Q: The target is a YcfA-like protein: MGSKYPVLTPEEIIKLLEKFGFEKVSQKGSHVKYKKIGNPSRIVIIPMHKEIAKGTFKSILEQASIKLDDFLAQL

The starting binder is this nanobody: QVQLVESGGGLVQAGGSLRLSCAASGRTSAINAVGWFRQAPGKEREFVAAIRWSGGSTYYADSVKGRFTISRDNAKNTVYLQMNSLKPEDTAVYYCAALLADVDVSDDEWYQYWGQGTQVTVSS

Predicted complex (target, then binder):
């Protein structure tokens, strides 16, 4: 398992985020907001494009405070 | 995971100036932009100004253009709002907020972390 960012759809990323306890809270235009309640709560904004660019995927993981390897282990 | 602390609020006469500070700590490398919003009693929160972390692009509400200047001290993870030519209608609690996603900086719905606010009161 490499540490490189695979090309995933927003739906695949969302499915994985849900396994980490994130739930949808709103949508506006082409972006959706997911939240995991905590102290502090974590909020992640996902663009609903066909494919998620590597930089966007990295940003999503930073917003979620999830390491790439931990995230991909749930595939 | 980002903490924001505002300071610099107070009472000032119309025509005067104040500088607000927003000190960011925690995972500041994840910040895409910092914005200032304000809310007067009985009114909805409104956008004031924002600055992108990368490139330093600045954005202003029409009501403050030419009077307010947003800037960032990258070494200190601190954002400033210089408020000149203050008017009574600028009276509000001012909040700084952090945006971690590349979306519209003027839309408060997207901002993920918020400070506790600092009161600015402009007397006539």
């Amino acid at each position: 398992m490499g540490s490189k960012y695979p090309v995933l759809t927003p739906e695949e990323i969302i499915k994985l985020l849900e396994k980490f306890g994130f739930e949808k809270v709103s949508q506006k235009g082409s972006h959706v907001k997911y939240k995991k309640i905590g102290n502090p709560s974590r909020i992640v904004i996902i663009p609903m494009h066909k494919e998620i660019a590597k930089g966007t995927f990295k940003s999503i993981l930073e917003q979620a405070s999830i390491k790439l390897d931990d995230f991909l282990a749930q595939l | 995971q980002v903490q924001l602390v505002e300071s610099g609020g107070g009472l000032v006469q119309a025509g005067g100036s104040l500088r607000l500070s927003c000190a960011a700590s925690g995972r500041t490398s994840a910040i895409n932009a910092v914005g200032w919003f304000r809310q007067a009693p009985g009114k909805e929160r409104e956008f004031v100004a924002a600055i992108r972390w990368s490139g330093g692009s600045t954005y202003y509400a029409d009501s403050v253009k030419g009077r307010f200047t947003i800037s960032r001290d990258n070494a200190k993870n601190t954002v400033y709002l210089q408020m000149n030519s203050l008017k009574p209608e600028d009276t509000a609690v001012y909040y700084c907020a952090a945006l971690l996603a590349d979306v519209d900086v003027s839309d408060d719905e997207w901002y993920q972390y918020w400070g506790q606010g600092t009161q600015v009161t402009v007397s006539s």

A: All structures and outcomes here are computed predictions, with no binding measurements behind them.

Q: Numbering each chain sequentially, binder Asp107 in the CDR3 loop lies against target Lys28 and forms a salt bridge with it. Imagine a mutant differing only by Asp107→Ile. How does its affinity compare?

A: Its predicted affinity is higher, so it becomes the parent sequence for the next mutation. Ile107 still touches Lys28, without the salt bridge. An exposed charge pair may gain too little to repay the cost of stripping water from aspartate.

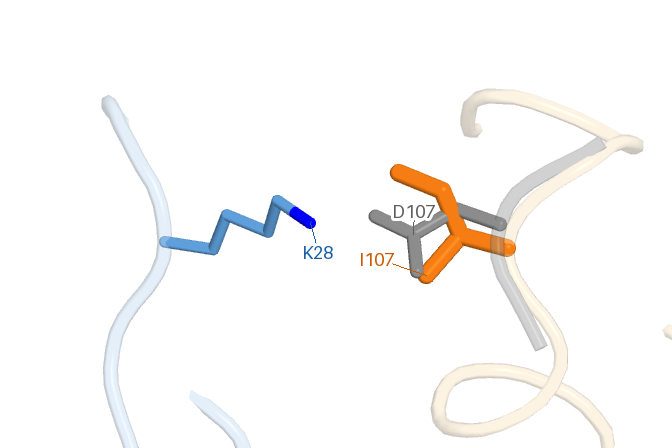
Asp107→Ile beside target Lys28, with the old side chain gray, the new one orange and the target residue blue. Here and below, any dashes link polar atoms that lie close in one sampled model; the text follows the consensus of the predictions, so the two can differ.

Q: Binder Gln112, also in CDR3, rests on target Ile43 and hydrogen-bonds to its backbone and to target Gln63. Is Gln112→His harmful or helpful?

A: Helpful, according to the prediction, and it is carried forward. His112 keeps those contacts and also packs against Gln63. Its compact, polar ring probably adds contact surface while still reaching both hydrogen-bond partners.

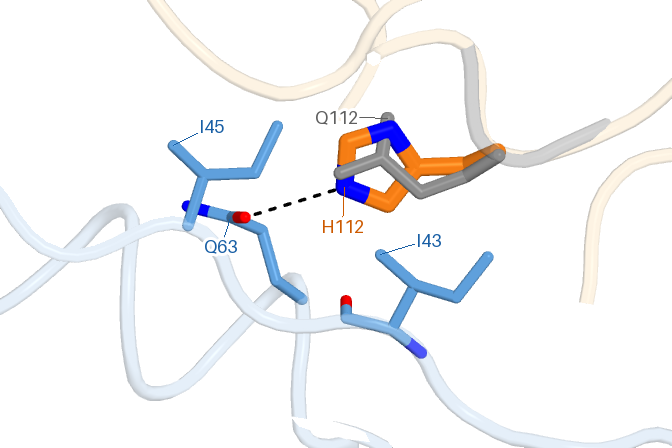
Gln112→His with target Ile43, Ile45 and Gln63.

Q: In CDR3, binder Leu100 leans on target Gln63, and its backbone now hydrogen-bonds to target Ser59. Would Leu100→Ser make binding worse or better?

A: Much worse, as modelled, so leucine stays. The mutant cannot be placed reliably on the target. Serine may be too small to replace leucine's packing against Gln63.

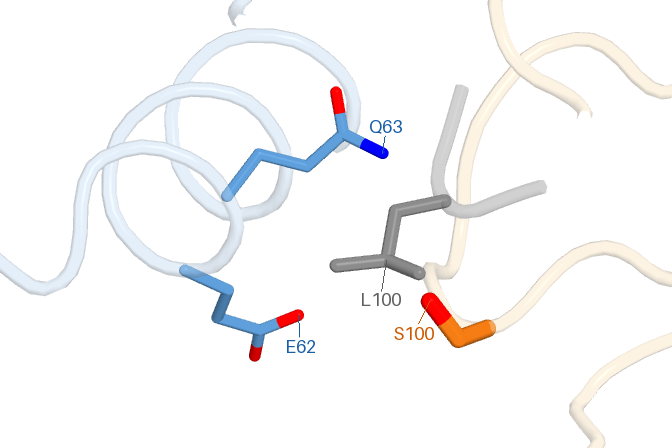
Leu100→Ser near target Glu62 and Gln63.

Q: Binder His112 both packs and hydrogen-bonds with target Ile43 and Gln63. Is the His112→Ala mutant a stronger binder?

A: No, it is predicted to be far weaker. Ala112 only grazes Ile43, and the hydrogen bonds are gone. A methyl group has neither the reach nor the polar atoms to bridge these residues, which likely explains the drop.

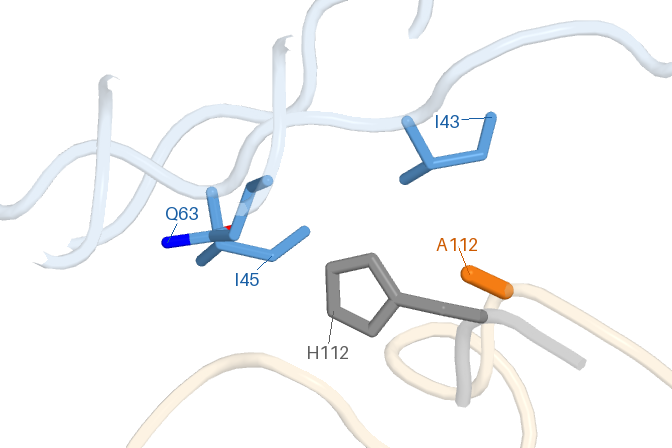
His112→Ala with target Ile43, Ile45 and Gln63.

Q: Binder Ala101 in CDR3 sits against target Ile45. Is Ala101→Ile a gain, a loss or neutral for binding?

A: A large predicted loss. Ile101 touches both Ile45 and target Gln63, but binder Leu100 loses its hydrogen bond to target Ser59, and binder His112 loses its bond to the target's Ile43 backbone. The added bulk seems to push neighboring contacts out of alignment.

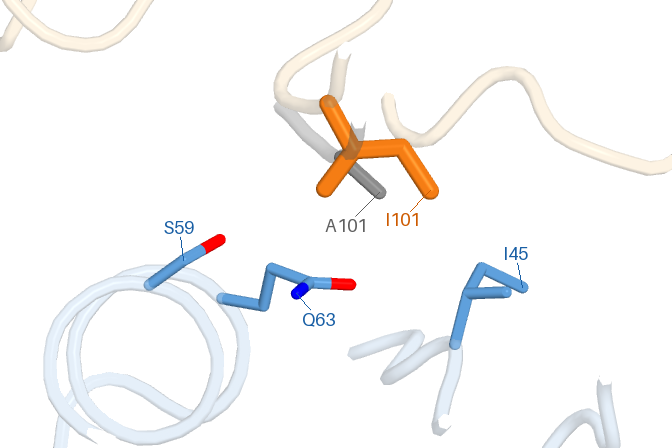
Ala101→Ile among target Ile45, Ser59 and Gln63.

Q: Suppose the only mutation is His112→Leu, replacing the binder ring that links target Ile43 and Gln63. How does affinity compare with the parent sequence?

A: It is expected to be far lower, and no trustworthy binding arrangement emerges. Leucine is roughly the size of histidine, but its side chain cannot hydrogen-bond, suggesting that filling the space is not enough.

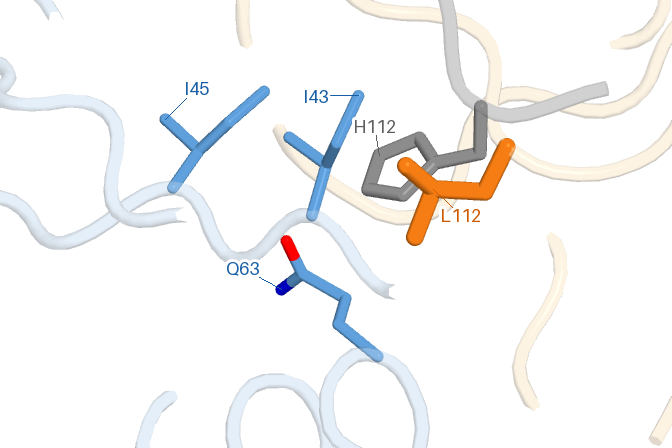
His112→Leu beside target Ile43, Ile45 and Gln63.

Q: Binder Glu109 in CDR3 hydrogen-bonds to target Ser26 and, through its backbone, to target Lys33. Does Glu109→Asn harm or help?

A: Neither, in the prediction, so the parent sequence keeps glutamate. Asn109 retains the backbone bond and trades the Ser26 bond for another to Lys33, while binder His112 gains contact with target Ile45. These changes may roughly cancel.

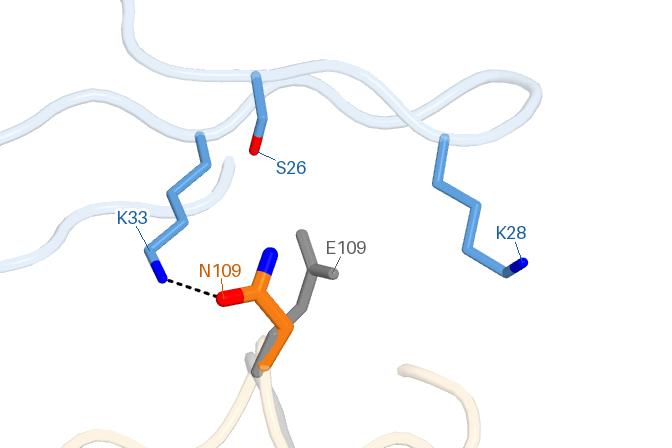
Glu109→Asn with target Ser26, Lys28 and Lys33.

Q: Binder Tyr111 in CDR3 only brushes target Ile43. Hypothetically, would Tyr111→Lys make the nanobody bind worse or better?

A: Far worse, by prediction, with no dependable placement on the target. The tyrosine's slight contact does not explain this. Its ring may support the shape of CDR3 in a way that a flexible, charged lysine cannot.

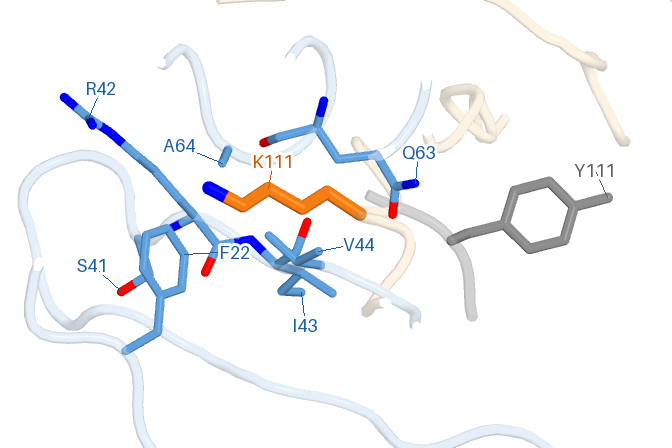
Tyr111→Lys laid onto the parent sequence's pose, with nearby target residues including Arg42, Ile43, Val44 and Gln63.

Q: Binder Ala30 in CDR1 hardly reaches target Glu62, while binder Leu100 contacts target Ser59 and Gln63. Is a mutant with both Ala30→Val and Leu100→Arg a stronger binder?

A: No, its computed binding is much weaker, and its position on the target is uncertain. Neither mutation is kept. Losing leucine's packing would fit the serine result, but the effects of these two mutations cannot be separated.

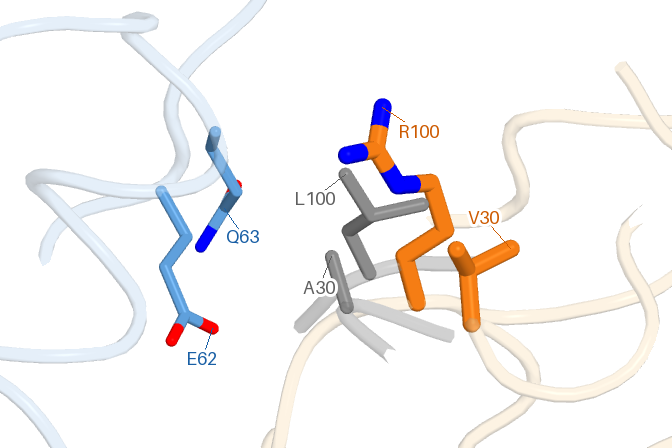
Ala30→Val and Leu100→Arg near target Glu62 and Gln63.

Q: In the current parent sequence, binder Ile107 makes only glancing contact with target Lys28. Would you label Ile107→Gln a gain, a loss or neutral?

A: Neutral for predicted binding, so isoleucine stays. Gln107 hydrogen-bonds to Lys28, while binder Glu109 loses its bond to target Ser26. Since a polar, uncharged residue does about as well, the earlier gain here may owe more to removing aspartate than to adding a hydrophobic group.

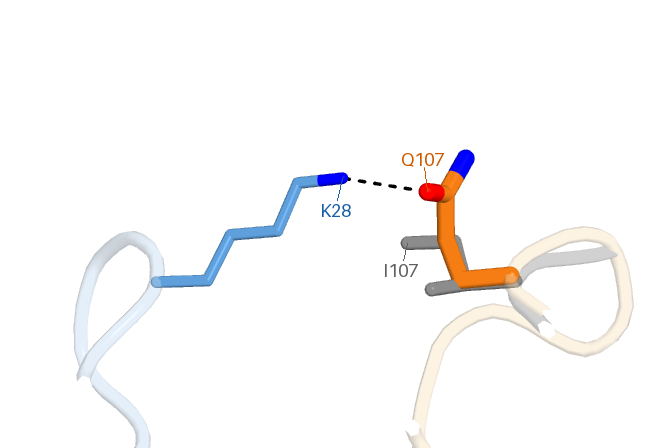
Ile107→Gln beside target Lys28.

Q: Picture Ala101→Phe, at the binder methyl group that meets target Ile45. What happens to affinity?

A: Modelled affinity falls sharply, and no convincing complex forms. As with isoleucine, the likely problem is space: the loop seems to lie too close to the target to admit an aromatic ring.

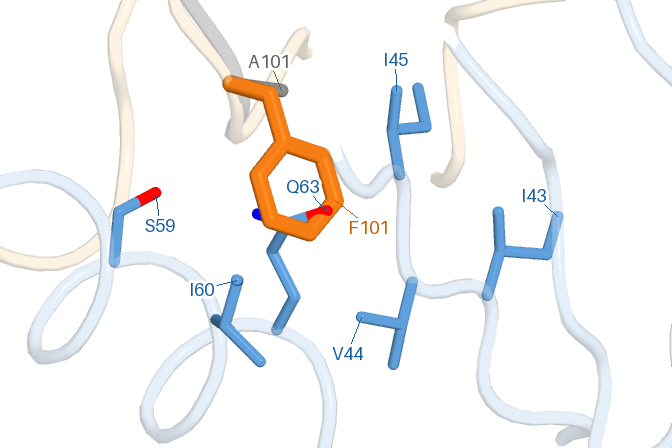
Ala101→Phe laid onto the parent sequence's pose, with target Ile43, Val44, Ile45, Ser59, Ile60 and Gln63.

Q: At that same contact with target Ile45, is the binder mutation Ala101→Leu harmful or helpful?

A: Very harmful, the prediction suggests, and the bound arrangement is again unresolved. Leucine branches farther from the backbone than isoleucine yet also fares badly, so size probably matters more than shape here.

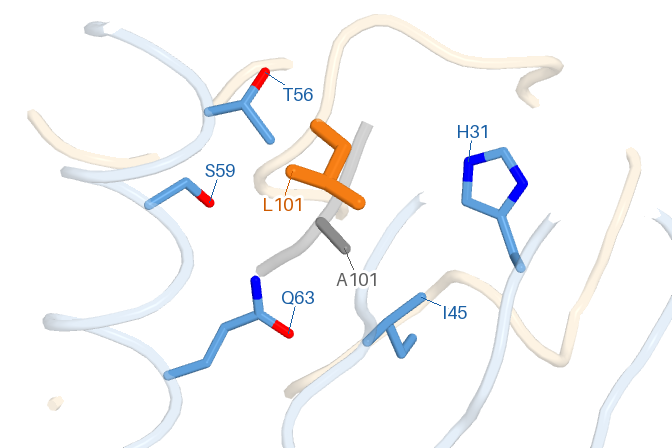
Ala101→Leu among target His31, Ile45, Thr56, Ser59 and Gln63.

Q: Binder Ser54 in CDR2 has no consistent target contact, and binder Ile107 just skims target Lys28. Would Ser54→Arg together with Ile107→Tyr make binding worse or better?

A: Better, as computed, and both enter the parent sequence. Tyr107 packs against Lys28, Arg54 finds no lasting partner, and binder Glu109 loses its hydrogen bond to target Ser26. An aromatic face plausibly suits lysine's long side chain, but neither mutation appears alone, so neither can take the credit.

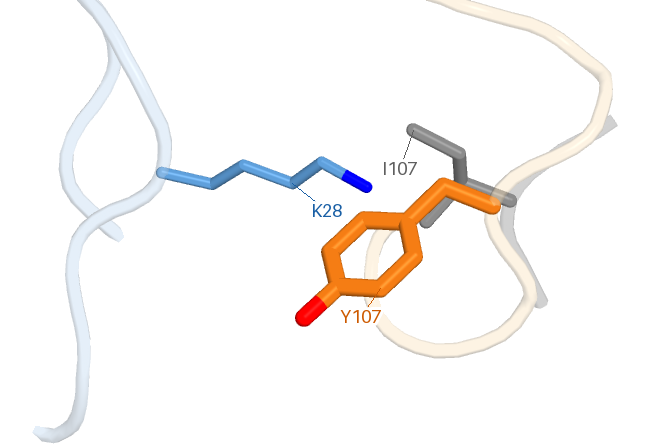
Ile107→Tyr beside target Lys28.

Q: Binder Glu109 now holds target Lys33 through a backbone hydrogen bond. Does the Glu109→Trp mutant bind more strongly?

A: No, it is predicted to bind far more weakly. Trp109 keeps that bond and adds packing on target Lys28, so the contacts do not account for the result. Perhaps losing a negative charge near two lysines and adding so much bulk is too great a change, although uncharged asparagine is tolerated.

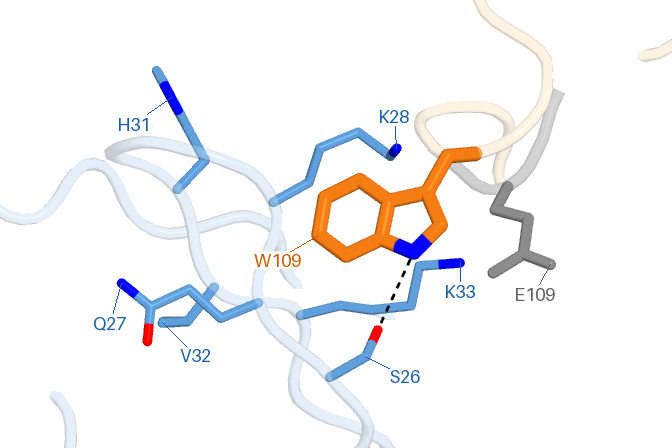
Glu109→Trp with target Ser26, Gln27, Lys28, His31, Val32 and Lys33.

Q: Binder Leu100 still packs against target Gln63, with its backbone bonded to target Ser59. Does Leu100→Glu count as a gain, a loss or neutral?

A: A loss in modelled binding, so leucine remains. Glu100 preserves the backbone bond but gives up the packing on Gln63. A charged side chain that prefers water is probably a poor substitute for leucine's nonpolar surface.

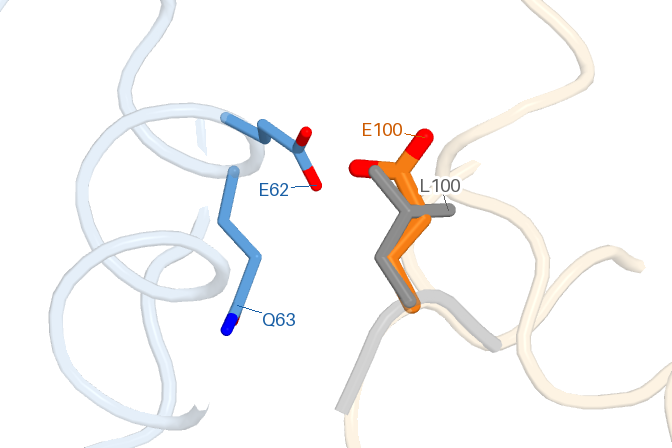
Leu100→Glu near target Glu62 and Gln63.

Q: Binder His112 still touches target Ile43 and Gln63 and hydrogen-bonds to both. With His112→Pro alone, how would affinity compare?

A: It is computed to be much lower. Pro112 retains only the packing on Ile43, and binder Ala30 loses a contact that it makes with target Glu62 in the parent sequence. Proline cannot donate a hydrogen bond, and its rigid backbone may also distort the loop.

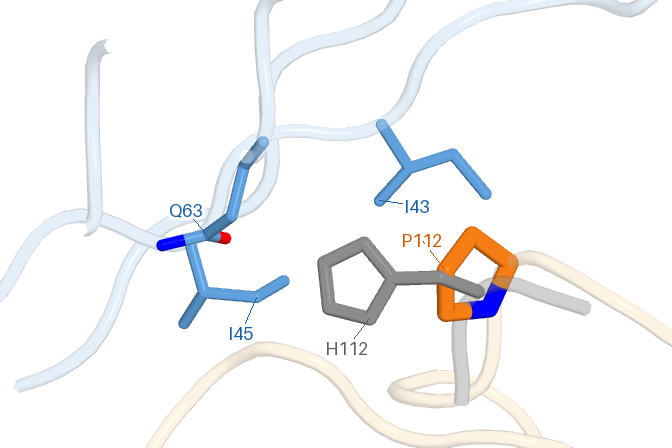
His112→Pro with target Ile43, Ile45 and Gln63.

Q: His112→Tyr puts a different binder ring at the contact with target Ile43 and Gln63. Does it harm or help?

A: It greatly harms predicted binding, so histidine stays. The mutant has no well-defined position on the target. Tyrosine can hydrogen-bond, but its hydroxyl sits much farther out than histidine's nitrogens, probably too far to fit the same partners.

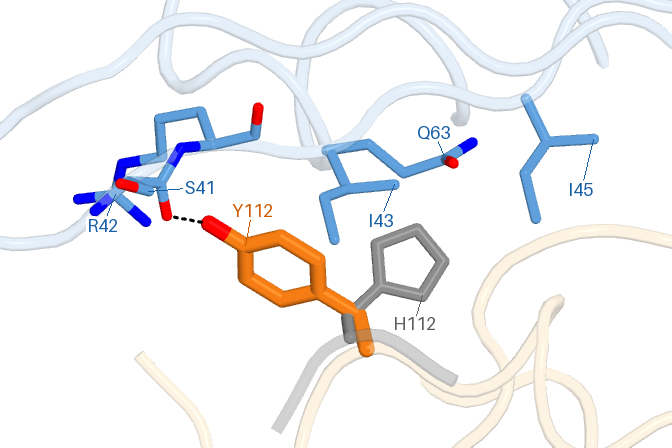
His112→Tyr among target Ser41, Arg42, Ile43, Ile45 and Gln63.

Q: Which design comes out best overall?

A: The one carrying Ser54→Arg, Asp107→Tyr and Gln112→His relative to the start. It is predicted to bind far better than the starting nanobody, and its interface is modelled with confidence.

Its sequence is: QVQLVESGGGLVQAGGSLRLSCAASGRTSAINAVGWFRQAPGKEREFVAAIRWRGGSTYYADSVKGRFTISRDNAKNTVYLQMNSLKPEDTAVYYCAALLADVDVSYDEWYHYWGQGTQVTVSS

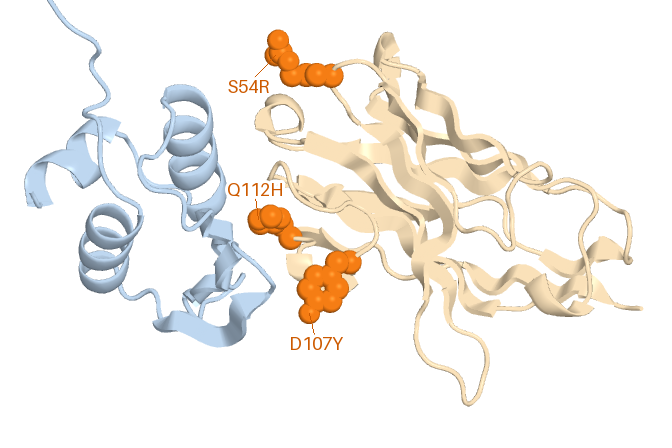
The whole final complex, with the target pale blue, the binder pale orange and the side chains that differ from the start as orange spheres.

Q: What does this target want from a binder?

A: The predictions favor an interface carried mainly by CDR3. At binder position 112 they favor histidine, compact and polar, linking the backbone of target Ile43 on a strand to Gln63 on a helix. Position 101 does best with a small alanine against target Ile45, and position 100 with a nonpolar leucine against Gln63. At 107, uncharged side chains do better than aspartate beside target Lys28, with tyrosine leading when accompanied by binder Arg54. Position 109 bonds to target Lys33 through its backbone and accepts glutamate or asparagine.

Binder Trp110 spans target Lys28, His31, Lys33 and Ile45, binder Val103 touches His31, and the CDR1 residues Arg27 and Ala30 meet target Glu62, the arginine through a salt bridge. No mutant isolates their contributions.

The predictions argue against enlarging binder Ala101, making Leu100 polar, placing tryptophan at 109 or giving up the hydrogen bonds of His112. They also favor keeping Tyr111 over lysine, despite how little it touches the target.